Nanobody design against archease

The target is archease from Candidatus Altarchaeota.

Target sequence: MAYEFLDHTADLKFRASGKDFEEALAEAARALTEAIAGDSKIEAKILKEFTVTIHKPEILVHDFLQELVYMFSADHLLFADFDLELKESMGYRLTAKVKGEKYDPKRHKLKAEVKAVTYHELKAEESNDVFLIEVICDT

Starting nanobody, numbered sequentially along the chain: QVQLQESGGGLVQPGGSLRLSCAASGSISSVRELGWYRQAPGKQREPVAISDFEDDTAYAEPVKGRFTISRDNAQNKVYLQMNSLKPEDTAVYYCWLNRRGPGGESWGQGTQVTVSS

The predicted pose of the binder on its target:
């Protein structure tokens, strides 16, 4: 008789959609936030503004969401308000104004630790009159 | 911060060619995207040609088939070969690159291209 240890990975996968890419991006940010902090109430006190300029839509999704992950890990910021402006030309320029607050363990109950947004099975495409985003994160 | 310096601009007749060069002060091999923008008098700065980290390229519609972007990662240089130039190509041309994350954009000072008979 034999036994073996199998590798396992704690992954998080979510799907977000909107009438267009901009709305789908905002829904993806909300999905990521819920994955991290569940239904914790996050107050929109601190504004962060940044831009992402990328010509491939899936790479734009990655870099946008990864910035949110980075600000949580580095600055301990959680966001609840996502004001996005997406300009399209031969590529994309996203201006993100995101509002939130510092993580407070007395008020915020973390649901999962998101370590990174991956490129694995990353999708950002228009399908049947909606824009669809699918993301896998390492936890 | 990476510094970018363009060269190769000038005055050229319609139908002529120019080759723009951009020297980067640091490595360009790991940037997300790099390329060329232009700004004509009274207009907004607009993308012209982009090359990404997977060597995929994109071109603005008015320049397709006439302009070719290329790069030399070993020498940290970006090039724009401009053929069949037209008066509407008259603009200041800017080298640009974008590294991963916010604040990763760098811009050159620009080089003037004037297409006039």

Every structure here is predicted, and every statement about binding is inferred from those predictions without any measurement.

The N98D mutant is set against the starting design, and its predicted binding is far inferior. The binder's Asn98, in CDR3, hydrogen-bonds to the backbone of Thr53 on a target strand, while the mutant cannot be placed reliably. Aspartate has the same shape but adds a charge and cannot donate a hydrogen bond, which probably suits this strand poorly.

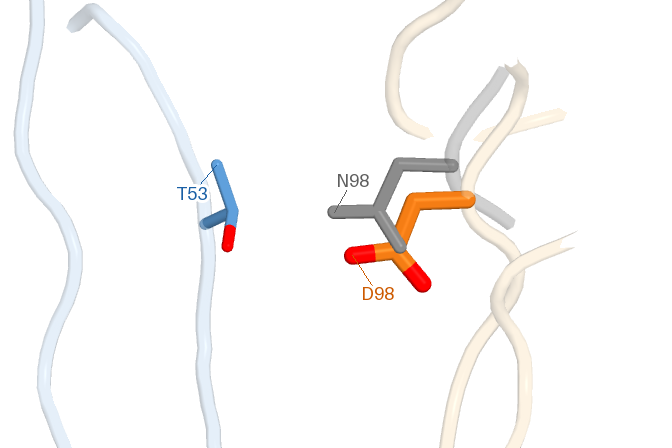
N98D beside target Thr53, with the old side chain gray, the new one orange and target residues blue. In every panel, a dashed line is a polar contact in that particular model; some don't hold up in repeat predictions, and the text doesn't count them.

Under D56L, predicted affinity drops sharply. The binder's Asp56, in CDR2, rests against Lys56 in a target loop and forms a salt bridge with it. Leucine offers the lysine no charge partner, a likely reason why no dependable complex emerges.

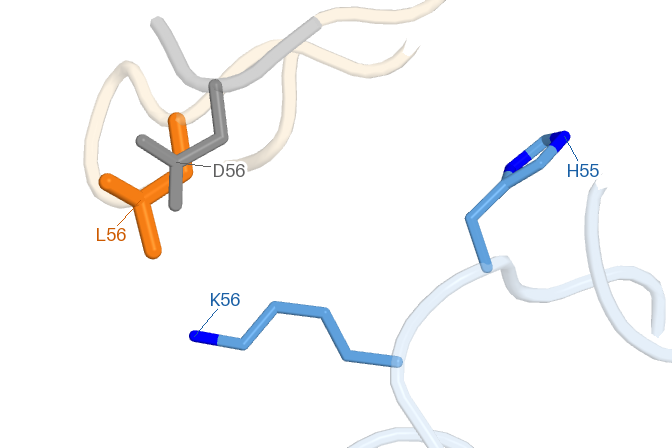
D56L with target His55 and Lys56.

With Y59M, the binder's modelled hold on the target is neither tighter nor looser. Tyrosine and methionine at this CDR2 position both only graze target Met90, so the side chain appears to matter little. The binder's Ala58 gains a contact with target His55, but the starting sequence remains the working design.

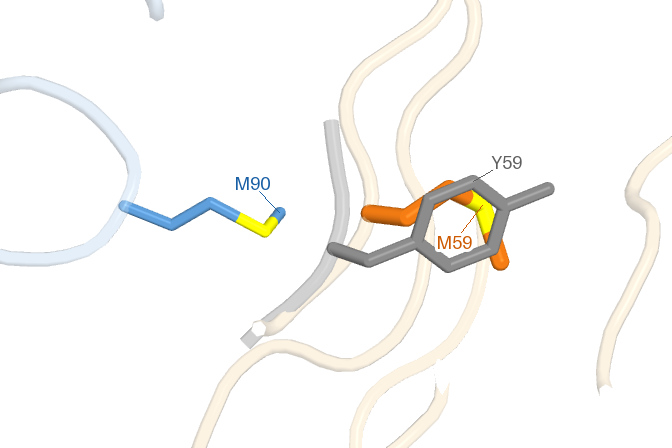
Y59M next to target Met90.

The combined E33H+D52N+N98L change greatly decreases predicted affinity, leaving the binding mode uncertain. In the working design, Glu33 in CDR1 lies against target Ile54 and His55 and hydrogen-bonds to both the side chain and backbone of His55. The binder's Asp52, in CDR2, touches that histidine and pairs with target Lys56, while its Asn98 bonds to the target strand. Two acids and an amide are replaced at once, so no single mutation can be blamed.

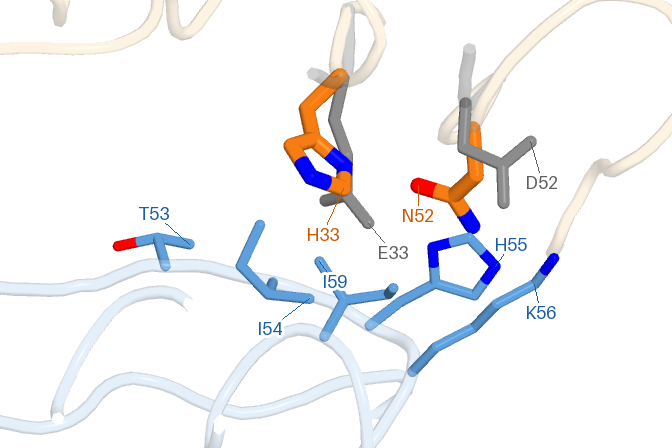
E33H and D52N, overlaid on the earlier design's pose, near target Ile54, His55 and Lys56.

E105Y hurts predicted binding. The binder's Glu105, in CDR3, links two target strand residues through a hydrogen bond to Thr53 and a salt bridge to Arg93. Tyrosine is bulkier and cannot supply the charge, which may be why the mutant finds no convincing position on the target.

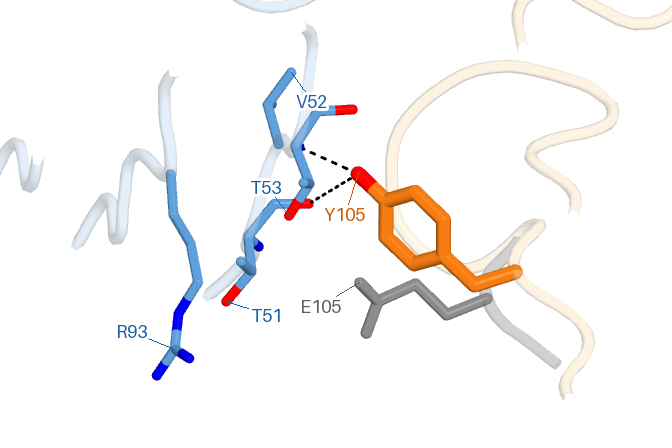
E105Y with target Thr53 and Arg93.

The D56A mutant is expected to be a much weaker binder than the working design. Alanine removes the acid that meets target Lys56, and the complex is again poorly defined. Since a small side chain fares as badly as leucine, the lost carboxylate is a better explanation than crowding.

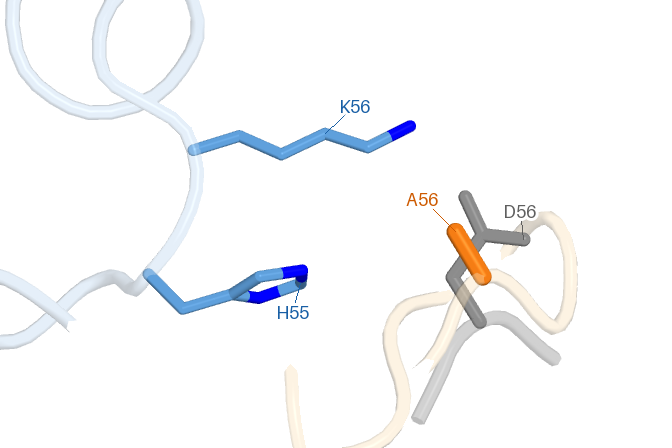
D56A alongside target His55 and Lys56.

The predicted binding of the F53Y mutant is indistinguishable from that of the working design. The binder's Phe53, in CDR2, leans on Ile59 in a target helix. Tyrosine only brushes it, but the binder's Arg32 now reaches Ile59, perhaps making up the difference. Phenylalanine stays.

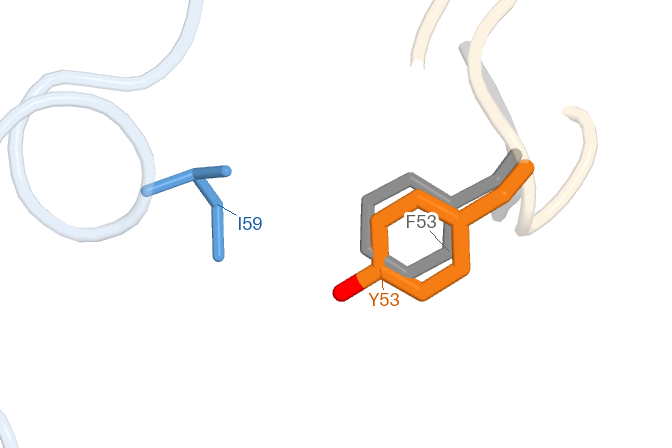
F53Y near target Ile59.

Under N98F+R100L+G103N, all in CDR3, predicted affinity rises, and this mutant becomes the working design. Where Asn98 makes a backbone hydrogen bond, Phe98 lies along target Thr51, Val52, Thr53 and Ile54. Leu100 settles against Asp63 on the target helix, which Arg100 hardly reaches, and neither residue at binder position 103 makes a lasting contact. The binder's Ala58 gains contact with target His55, while its Arg32 leaves Ile54 and its Pro102 draws away from Phe50 and Glu67. Covering the strand with an aromatic ring is a plausible source of the gain, but the three mutations are not separated.

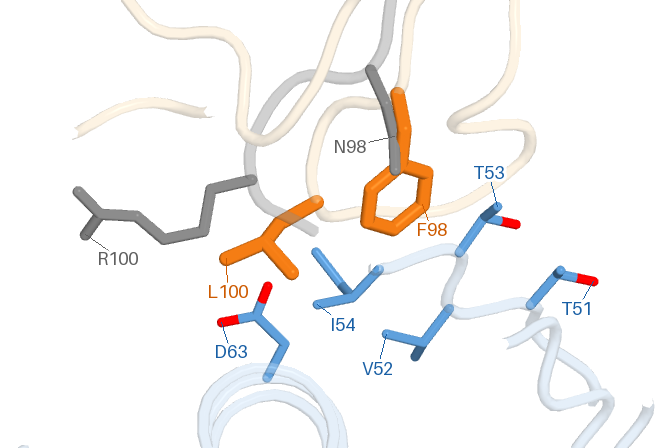
N98F and R100L with target Thr51 through Ile54 and Asp63.

With E33L, the modelled hold is far looser, and no trustworthy complex forms. Leucine could in principle touch target Ile54 as the binder's Glu33 does, but it cannot make the hydrogen bonds to His55. This single mutation suggests that those polar contacts anchor CDR1.

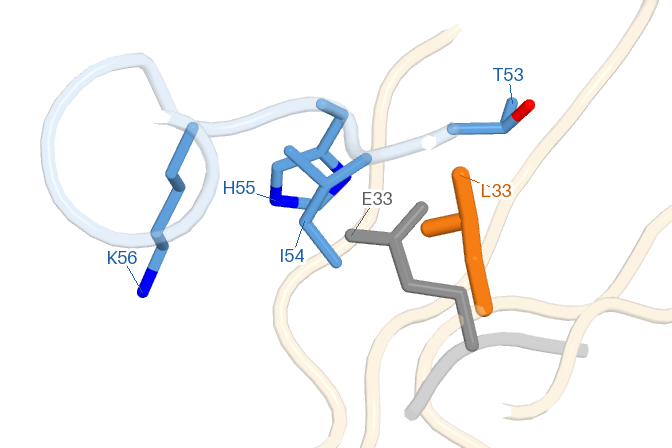
E33L beside target Ile54 and His55.

The F98D change strongly decreases predicted affinity. It swaps the ring covering target Thr51 through Ile54 for a short acid, and the binder's placement becomes uncertain. Aspartate fares badly here in both backgrounds, whereas neutral asparagine and phenylalanine are accommodated. The cost of burying a charge near the strand and the acidic target Asp63 could account for this.

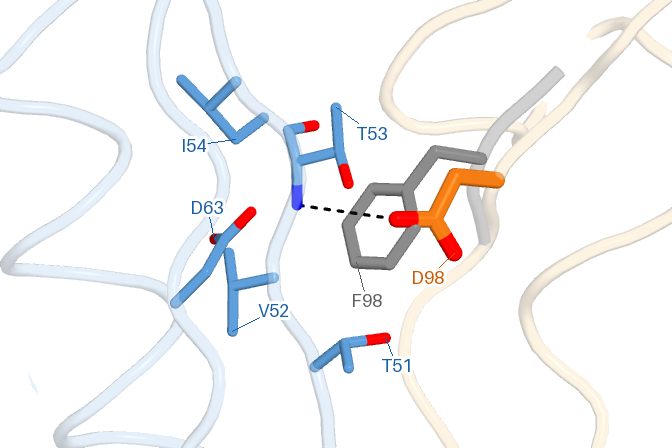
F98D with target Thr51 through Ile54 and Asp63.

I50S helps predicted binding and is carried forward. The binder's Ile50, in CDR2, presses against target Met90, whereas serine only skims Met90 and His55. The binder's Asp56 now lies against His55 and hydrogen-bonds to it, although both it and Asp52 lose their salt bridges to target Lys56. The smaller side chain may let CDR2 sit closer to the histidine, but the contacts do not fully explain the gain.

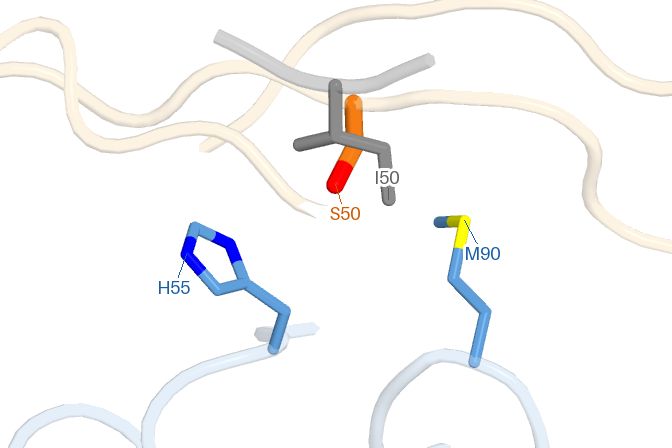
I50S near target His55 and Met90.

The D52Y+L100F+P102Q mutant is predicted to be a far weaker binder, with no well-defined complex. In the working design, the binder's Asp52 contacts target His55, Leu100 contacts Asp63, and Pro102 sits just within reach of Glu67. Two new rings could crowd the interface and losing proline could loosen CDR3, but their separate effects are unknown from this mutant.

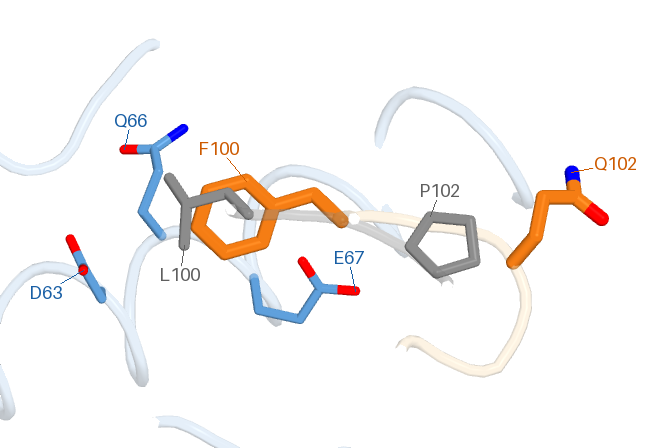
L100F and P102Q with target Asp63, Gln66 and Glu67.

The A58I mutant matches the working design in predicted binding and is not kept. Alanine and isoleucine at this CDR2 position both contact target His55 and Met90. There seems to be room for the larger side chain, but it reaches no new partner.

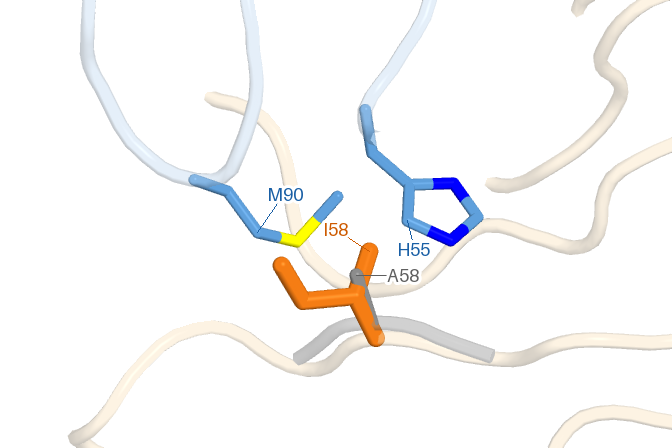
A58I beside target His55 and Met90.

Under R32G, predicted affinity falls steeply. The binder's Arg32, in CDR1, forms a salt bridge with target Asp63 and a hydrogen bond with Tyr119 in a target loop. Glycine can make neither side-chain contact and adds flexibility, which probably explains why the mutant has no settled position.

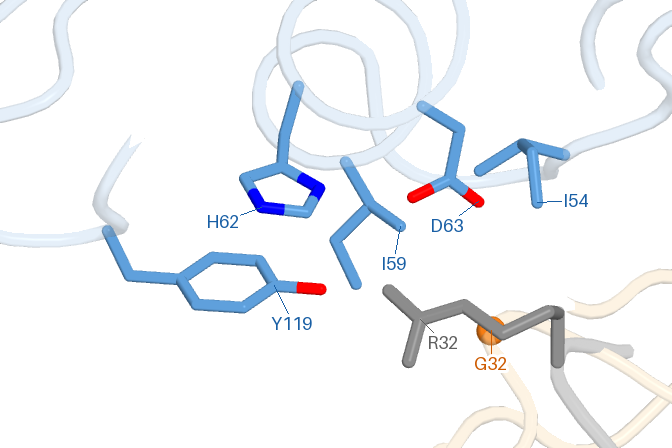
R32G with target Asp63, Tyr119 and nearby residues.

With E54D, the modelled hold is about the same, and the working design stays. The binder's Glu54, in CDR2, is by now only marginally in contact with target Lys56, and the shorter aspartate has no steady partner. The binder's Asp56 recovers its salt bridge to that lysine without an evident benefit.

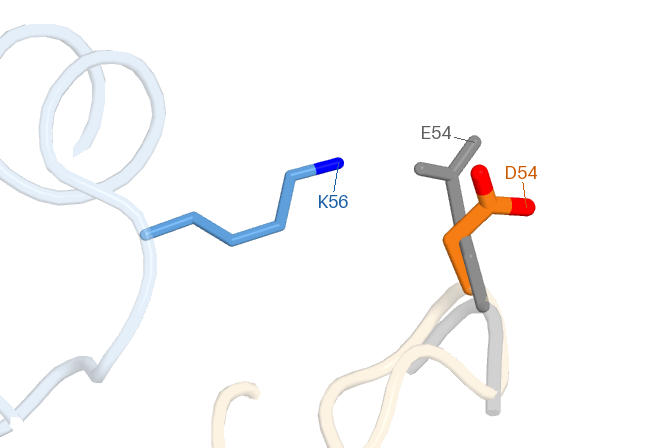
E54D near target Lys56.

The G101K change increases predicted affinity and joins the working design. The binder's Gly101, in CDR3, hydrogen-bonds to target Glu67 through its backbone. Lysine instead forms a salt bridge with Glu67 and lies against Tyr70, so a long, positive side chain appears well matched to this acidic and aromatic part of the helix. The binder's Asn103 also engages target Phe50 and the Thr51 backbone, and its Asp56 pairs with target Lys56 again.

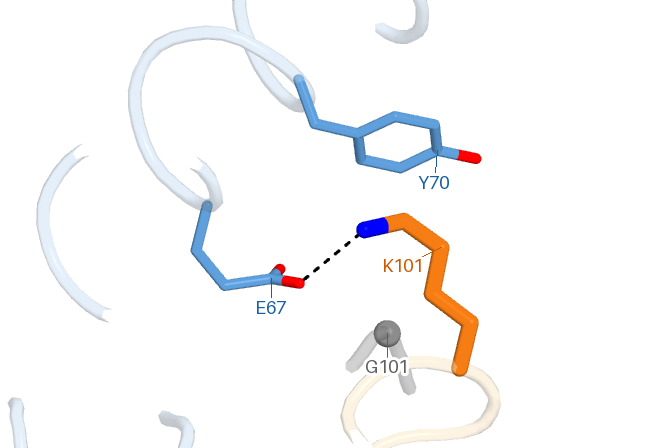
G101K with target Glu67 and Tyr70.

L100F on its own severely hurts predicted binding. The binder's Leu100 fits against target Asp63 and Glu67, while phenylalanine contacts Asp63 and Gln66. The binder's Asp52 and Glu54 gain salt bridges to target Lys56, but its Tyr37 loses a hydrogen bond to Arg93, its Phe53 leaves Tyr119, and its Asp56 no longer rests on His55. These scattered changes suggest that the ring shifts the whole binder, and it may also contribute to the outcome of D52Y+L100F+P102Q.

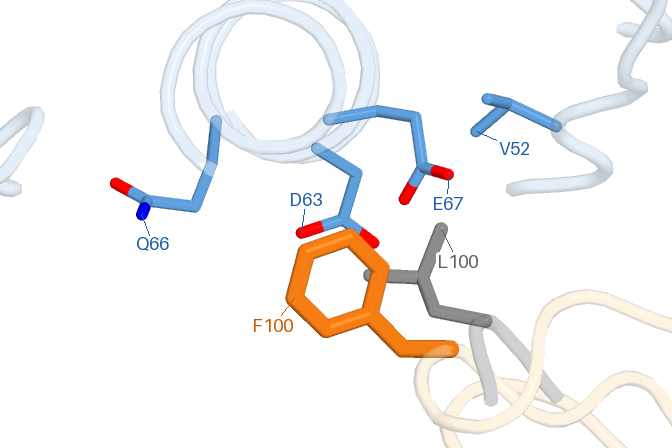
L100F beside target Asp63, Gln66 and Glu67.

The best design overall carries I50S+N98F+R100L+G101K+G103N. It is predicted to bind far better than the starting nanobody, and its interface is modelled with confidence.

Final sequence: QVQLQESGGGLVQPGGSLRLSCAASGSISSVRELGWYRQAPGKQREPVASSDFEDDTAYAEPVKGRFTISRDNAQNKVYLQMNSLKPEDTAVYYCWLFRLKPNGESWGQGTQVTVSS

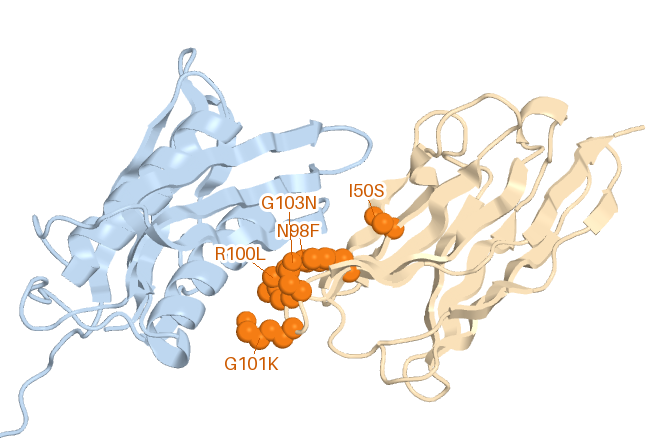
The final complex, with the target pale blue, the binder pale orange and side chains that differ from the start as orange spheres.

Against this target, the predictions favor a binder that covers the strand from Thr51 to Ile54 and makes polar contacts around it. On the binder, that means an aromatic ring at 98, glutamate at 33 for target His55, aspartate at 56 for His55 and Lys56, and glutamate at 105 for Thr53 and Arg93. The target's acidic helix is best met by arginine at binder position 32 for Asp63 and lysine at 101 for Glu67 and Tyr70, with leucine at 100 between these acids. Serine is preferred to isoleucine at binder position 50, while 53, 54, 58 and 59 tolerate the substitutions tried.

The predictions disfavor aspartate at binder position 98, phenylalanine at 100, and removing the charged side chains at 32, 33, 56 or 105. Extra salt bridges to target Lys56 do not by themselves signal a better design.